Antibody binding to an inhibitor I9 domain-containing protein

The target was an inhibitor I9 domain-containing protein from the Sclerotiniaceae, possibly just one domain of it.

Target sequence: MPQYIITVGEDSTKSKAPEKYEAAVKDIKEKGGSVADEFDWGFIVNFPDDSISVSSIMENKTYETIEDGNGKVTTQNK

Starting antibody Fv: VH: QVQLVQSGAEVKKPGASVKVSCKASGYTFTEYGMNWVRQAPRQGLEWMGMILLRSGVTRYAQKFKDRVTMTRDTSTSTVYMELSSLRSEDTAVYYCARSVTYDTELAFDYWGQGTLVTVSS VL: DIVMTQTPLSLSVTPGQPASISCRSSESLVDARGNNKLYWYLHKPGQPPQLLIYLASNRYSGVPDRFSGSGSGTDFTLKISRVEAEDVGVYYCMQSDSLPYTFGGGTKVEIK

The two are predicted to dock like this:
Amino acid sequence: MPQYIITVGEDSTKSKAPEKYEAAVKDIKEKGGSVADEFDWGFIVNFPDDSISVSSIMENKTYETIEDGNGKVTTQNK
Amino acid sequence: QVQLVQSGAEVKKPGASVKVSCKASGYTFTEYGMNWVRQAPRQGLEWMGMILLRSGVTRYAQKFKDRVTMTRDTSTSTVYMELSSLRSEDTAVYYCARSVTYDTELAFDYWGQGTLVTVSS
Amino acid sequence: DIVMTQTPLSLSVTPGQPASISCRSSESLVDARGNNKLYWYLHKPGQPPQLLIYLASNRYSGVPDRFSGSGSGTDFTLKISRVEAEDVGVYYCMQSDSLPYTFGGGTKVEIK
């Protein structure tokens, strides 16, 4: 099962903006993902194969970067 | 086997900068994070920051945020930590330490040998 | 920042006797999945720190089974069932629950 590493912006970390961070975790779960690990500035998630696109995830401006299971890094547009 | 080899000891004057390198071998460099931890004489360990090696994302302890820059060169599997505006209290041994980013463990499982930076007037 | 308080500051132990080191955090280290983001390192003289215990209670590969970690939330313990000469050094706990990552002040273990 491929894992994604998702970072949140510096102002959206668990310690600085717990409500935004928790909303981001909820957003992932609503998109069919499961959280494998949480850290202050992001989380590691599992998605079922082919169930979600990175561009769909990045519509949420809370996320800074997404690294997919093949090592491709996508950075949030300003 | 995993190895992290750091650059040699440095002597600097207050106000100067130092750039310490950490060359990794024995594993796929971009699959991990790299942390920098220092220890001043007779002091404990202090985390300075980290870099995710594939994305280049950095996070710095607030204490160092204005003075530290961490970079990497994936073609040489090398991480750099540059600390500017040095003060005598920056005298310390500086370690690079690999962290696992895929699992639930952000443990520092391999460490470099350390680099002594001495700041003296 | 999460403050990590270690006790005692030093231990002088007769070889073969047990040792116990406490680490207390100013905030809970439990993540949403129930993992305690707490780690133990041993810093021997002349060597870099080495990982002993991850996620509060899991021994890292190659670490002898005389080392064990326990605790949850804010209160953690490292135990050495029988101290040996090679166990001499300074023991540190560390948290990775929030940035900045912070270490305890260290506990020096020596043989008397």

The site lay mostly on strands of the target and their neighbouring loops. It combined hydrophobic residues (Ile5, Phe39, Trp41, Ile44) with many acidic ones (Glu10, Asp37, Glu38, Asp40, Glu64, Glu67). Residues are numbered sequentially along each chain, without an antibody numbering scheme. All structures and binding effects described here were computed, and none was measured.

1. Light-chain p.Asp31Asn/p.Leu99Trp replaced an aspartate close to the like-charged target Asp37 and a leucine that rested on target Asp40 and Trp41, its backbone hydrogen-bonded to Asp40. Compared with the starting design, this one showed a predicted loss of affinity. No reliable pose emerged. Tryptophan may have been too bulky, but neither substitution was tested alone.

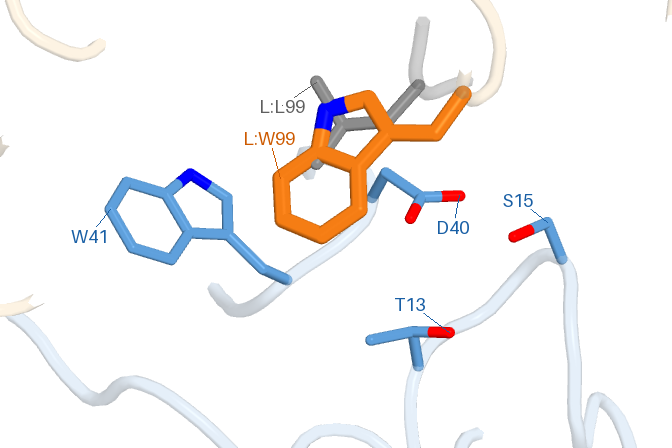
Light-chain p.Leu99Trp is shown with the old side chain in gray, the new in orange, and target Thr13, Ser15, Asp40 and Trp41 in blue. These views use one predicted model apiece and draw its polar contacts as dashes; only those that persist from model to model count as bonds in the text.

2. Heavy-chain p.Thr101Val/light-chain p.Ala32Ser changed a threonine that grazed target Ile5 and Ile44 and an alanine that grazed target Glu38. Relative to the starting design, the pair made the modelled interaction stronger, and both were carried forward. The valine packed against Ile44, while the serine hydrogen-bonded to Glu38 through backbone and side chain. Each plausibly suited its partner's chemistry, though their contributions could not be separated.

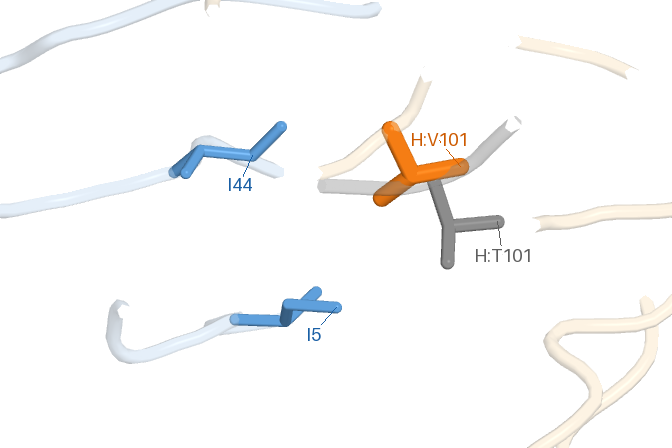
Heavy-chain p.Thr101Val is shown with target Ile5 and Ile44.

3. Light-chain p.Ser32Gln replaced the serine hydrogen-bonded to target Glu38. Introducing it into the best design so far lowered predicted affinity. Glutamine still touched Glu38 but made neither hydrogen bond, suggesting that a short hydroxyl side chain fitted this gap better than a long amide.

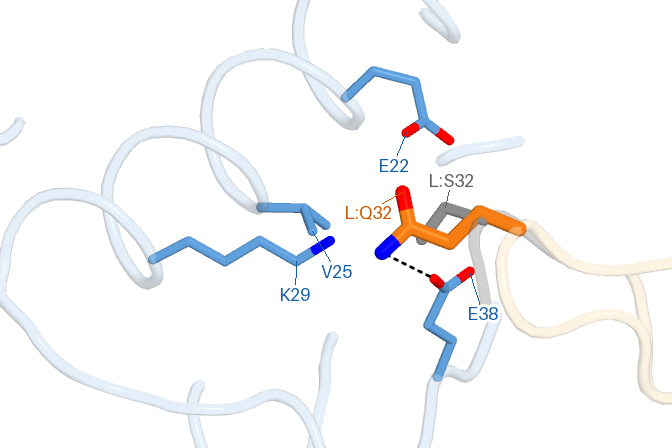
Light-chain p.Ser32Gln is shown with target Glu22, Val25, Lys29 and Glu38.

4. Heavy-chain p.Ser55Thr added a methyl group to a residue lying against target Val73. Compared with the best design so far, this design lost computed affinity. Threonine kept the Val73 contact, so the local packing offered no explanation. Elsewhere, heavy-chain Leu106 left target Phe39 and heavy-chain Lys65 approached the like-charged target Lys16, either of which may have mattered.

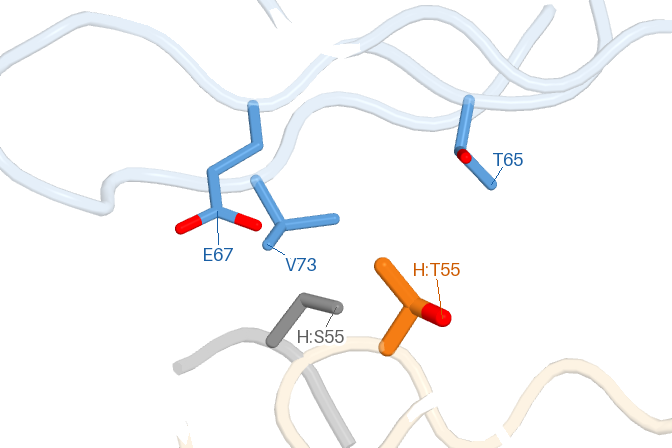
Heavy-chain p.Ser55Thr is shown with target Thr65, Glu67 and Val73.

5. Heavy-chain p.Arg59Glu reversed the charge of a residue that formed a salt bridge with target Glu64, hydrogen-bonded to the target Val8 backbone and leaned on target Trp41. Relative to the best design so far, the predicted interaction became far weaker. The complex could not be modelled confidently. Glutamate cannot replace arginine as a hydrogen-bond donor and would probably repel Glu64.

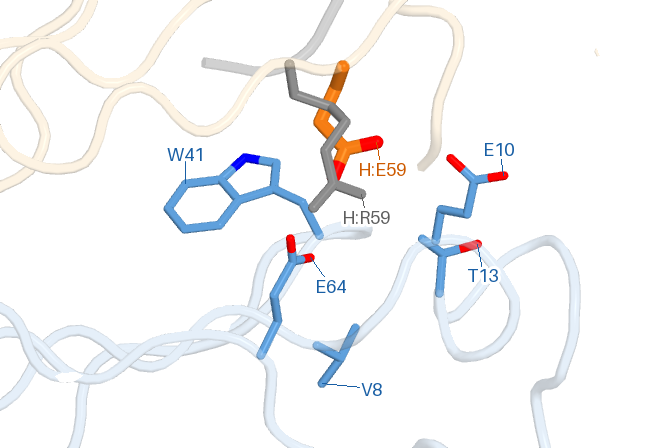
Heavy-chain p.Arg59Glu is shown with target Val8, Glu10, Trp41 and Glu64.

6. Light-chain p.Ser98His/p.Leu99His replaced a serine that brushed target Ser15 and Asp40, along with the leucine on target Asp40 and Trp41. Introducing both into the best design so far sharply lowered predicted affinity. There was no dependable pose to inspect. Polar rings may have been poor substitutes for leucine's packing, although either histidine could have been responsible.

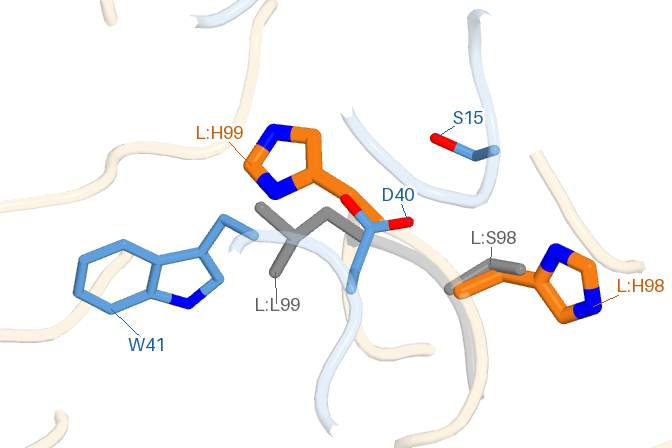
Light-chain p.Ser98His/p.Leu99His is shown with target Ser15, Asp40 and Trp41.

7. Heavy-chain p.Arg54Asn removed an arginine that formed a salt bridge with target Glu67, touched target Gly71 and hydrogen-bonded to the target Gly69 backbone. Compared with the best design so far, predicted affinity was about the same, and arginine was retained. Asparagine hydrogen-bonded to Glu67 and the Gly71 backbone, apparently compensating for the lost charge pair.

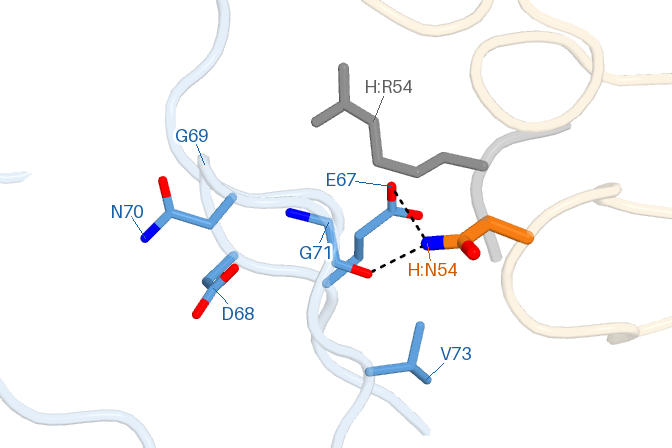
Heavy-chain p.Arg54Asn is shown with target Glu67, Gly69, Gly71 and Val73.

8. Heavy-chain p.Asp103Leu changed a residue that only just reached target Gln3. Relative to the best design so far, the modelled interaction was neither clearly stronger nor weaker, and the substitution was not kept. Leucine found no lasting partner, suggesting that this side chain contributed little to the interface.

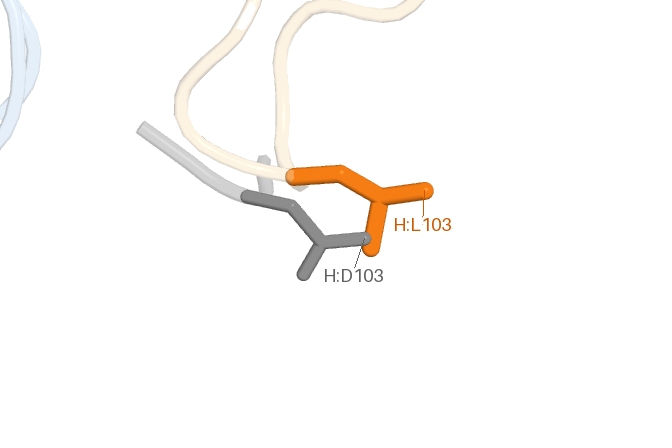
Heavy-chain p.Asp103Leu is shown with no target residue close enough to draw.

9. Heavy-chain p.Glu105Lys reversed the charge of a residue whose backbone hydrogen-bonded to target Asp37. Introducing it into the best design so far raised predicted affinity, and it was carried forward. Lysine made no persistent target contact in this model, and heavy-chain Val101 lost its packing against target Ile44. Direct contacts did not explain the gain, but a positive charge probably suited the acidic surface nearby.

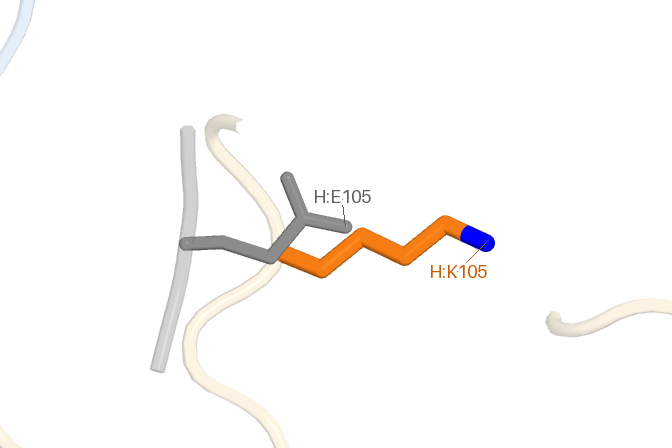
Heavy-chain p.Glu105Lys is shown with the old binder laid onto the new pose and no target residue within drawing range.

10. Light-chain p.Arg33Val replaced an arginine that hydrogen-bonded to the backbone of target Val35 and Ala36 and lay against target Ala36 and Asp37. Compared with the best design so far, computed affinity was essentially unchanged, and arginine stayed. Valine merely skimmed those residues. The arginine's bonds may have offered little advantage over bonds to water.

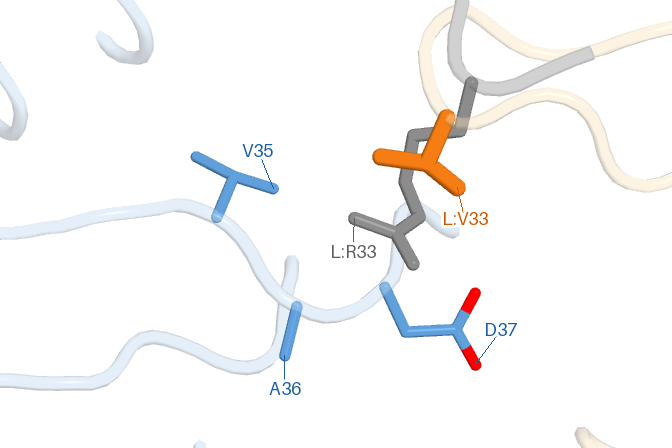
Light-chain p.Arg33Val is shown with target Val35, Ala36 and Asp37.

11. Heavy-chain p.Leu52Ile/p.Arg59Asn changed a leucine on target Trp41 and the arginine that now engaged target Val8, Glu10 and Glu64. Relative to the best design so far, the pair made the predicted interaction much weaker. Isoleucine still packed against Trp41, whereas asparagine only grazed it and lost the arginine's partners. Together with design 5, this pointed to the arginine, without excluding a cost from isoleucine.

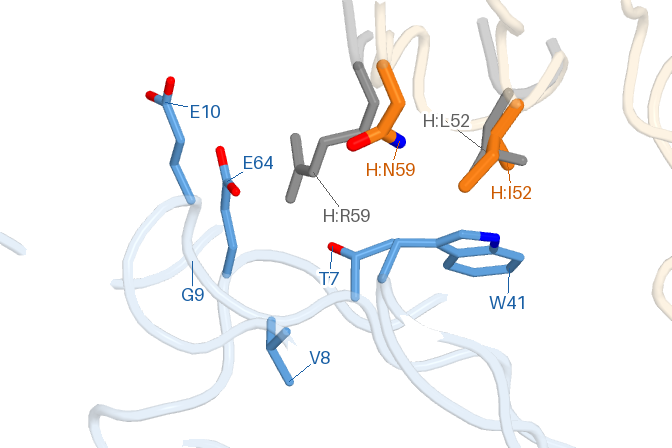
Heavy-chain p.Leu52Ile/p.Arg59Asn is shown with target Val8, Glu10, Trp41 and Glu64.

12. Heavy-chain p.Tyr102Leu replaced a tyrosine that rested on target Ile5 and hydrogen-bonded to target Glu67. Introducing it into the best design so far lowered expected affinity. Leucine lost both interactions and made only glancing contact with target Gln3 and Ile44. The position seemed to need tyrosine's reach, its hydroxyl, or both.

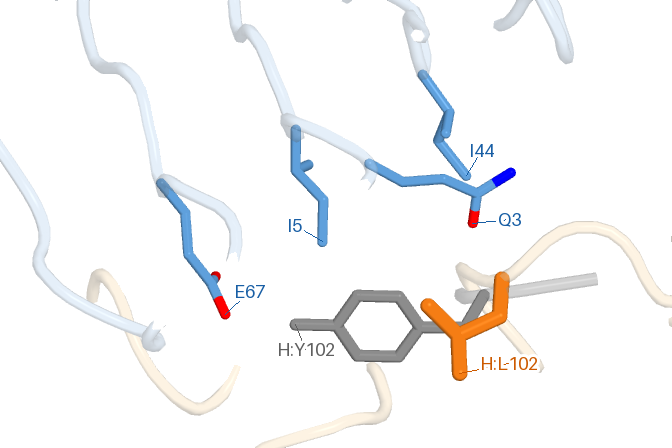
Heavy-chain p.Tyr102Leu is shown with target Gln3, Ile5, Ile44 and Glu67.

13. Heavy-chain p.Met50Arg/p.Val101Phe altered a methionine packed against target Trp41 and a valine then lightly touching target Ile5, Phe39, Trp41 and Ile44. Compared with the best design so far, this design showed a large predicted loss of affinity. No trustworthy pose was obtained. Burying a charge beside Trp41 and crowding the hydrophobic patch with a ring were both plausible causes.

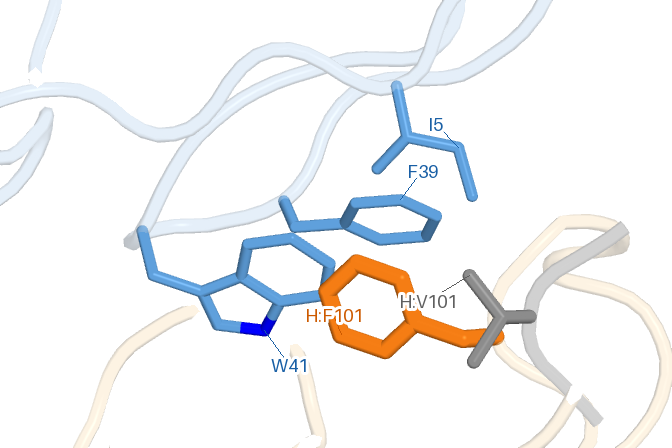
Heavy-chain p.Val101Phe is shown laid onto the earlier design's pose, with target Ile5, Phe39 and Trp41.

14. Light-chain p.Asp97Gly/p.Ser98Arg replaced an aspartate salt-bridged to target Lys14 and the serine bordering target Ser15 and Asp40. Relative to the best design so far, the modelled interaction was weaker. Arginine packed against Ser15, but glycine scarcely reached Asp40, and light-chain Leu99 lost its backbone hydrogen bond to that residue. The missing salt bridge or an altered loop shape could have accounted for the loss.

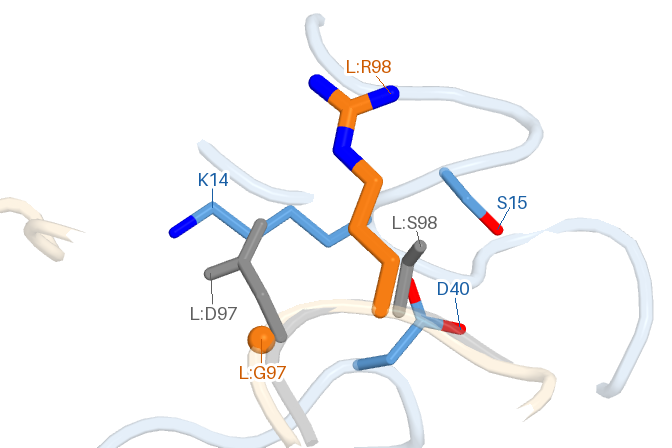
Light-chain p.Asp97Gly/p.Ser98Arg is shown with target Lys14, Ser15 and Asp40.

15. Heavy-chain p.Val100Asp changed a residue with no stable target contact. Introducing it into the best design so far raised predicted affinity, and it was carried forward. Aspartate had no stable contact either, but heavy-chain Val101 and Tyr102 now packed against target Ile44, and heavy-chain Val57 against target Glu64. Target Asp37 lost both its unfavorable proximity to light-chain Asp31 and its salt bridge with light-chain Lys37. The benefit was presumably indirect, perhaps through a shift of CDR-H3.

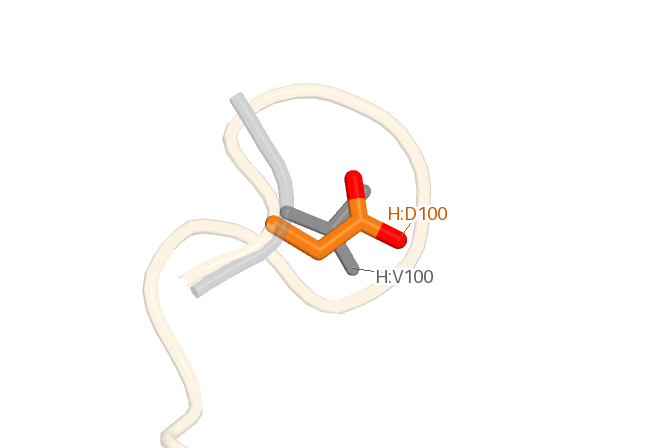
Heavy-chain p.Val100Asp is shown with no target residue near enough to draw.

16. Heavy-chain p.Lys105Glu restored glutamate in place of a lysine that by now lay against target Asp37 and formed a salt bridge with it. Compared with the best design so far, predicted affinity fell steeply. Glutamate remained against Asp37, and light-chain Asp31 again came close to it. Repulsion was the likely cause, in agreement with design 9.

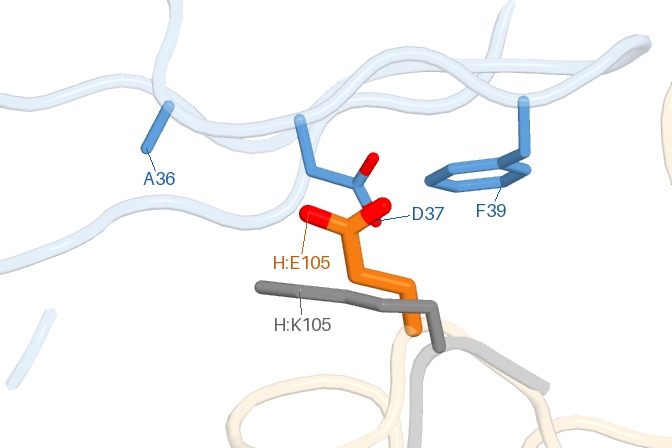
Heavy-chain p.Lys105Glu is shown with target Ala36, Asp37 and Phe39.

The best overall was design 15, carrying heavy-chain p.Val100Asp/p.Thr101Val/p.Glu105Lys and light-chain p.Ala32Ser. It was predicted to bind far better than the starting antibody, and its interface was modelled with confidence.

Final sequence: VH: QVQLVQSGAEVKKPGASVKVSCKASGYTFTEYGMNWVRQAPRQGLEWMGMILLRSGVTRYAQKFKDRVTMTRDTSTSTVYMELSSLRSEDTAVYYCARSDVYDTKLAFDYWGQGTLVTVSS VL: DIVMTQTPLSLSVTPGQPASISCRSSESLVDSRGNNKLYWYLHKPGQPPQLLIYLASNRYSGVPDRFSGSGSGTDFTLKISRVEAEDVGVYYCMQSDSLPYTFGGGTKVEIK

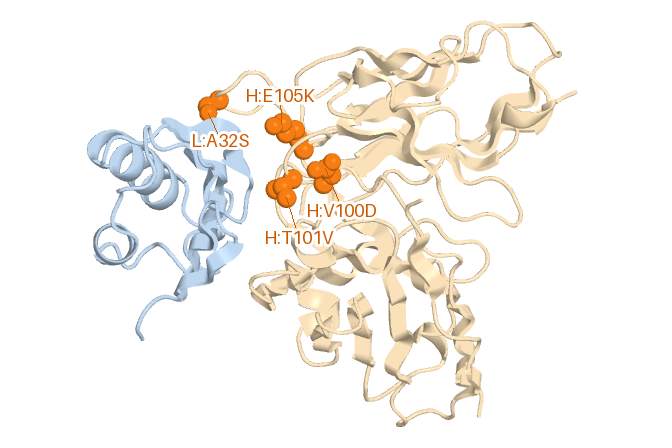
The whole final complex is shown with the target in pale blue, the binder in pale orange, and side chains that differ from the start as orange spheres.

Against this target, the predictions favored hydrophobic packing surrounded by matched charges and hydrogen bonds. Heavy-chain Met50, Leu52, Val101 and Leu106 and light-chain Leu99 gathered around target Trp41, with Val101 also reaching target Phe39 and Ile44. At heavy-chain position 102, over target Ile5, tyrosine was preferred to leucine. The clearest preferences were for positive side chains: heavy-chain Arg59 facing target Glu64, and heavy-chain Lys105 facing target Asp37. The models also favored the short light-chain Ser32 beside target Glu38, heavy-chain Asp100 outside the contact surface and, less certainly, light-chain Asp97 opposite target Lys14. Heavy-chain position 54 tolerated asparagine, heavy-chain 103 leucine, and light-chain 33 valine.

The predictions argued against glutamate at heavy-chain 59 or 105, threonine at heavy-chain 55 and glutamine at light-chain 32. On the weaker evidence of paired substitutions, they also discouraged arginine at heavy-chain 50, larger side chains at light-chain 98, and aromatic rings at heavy-chain 101 or light-chain 99.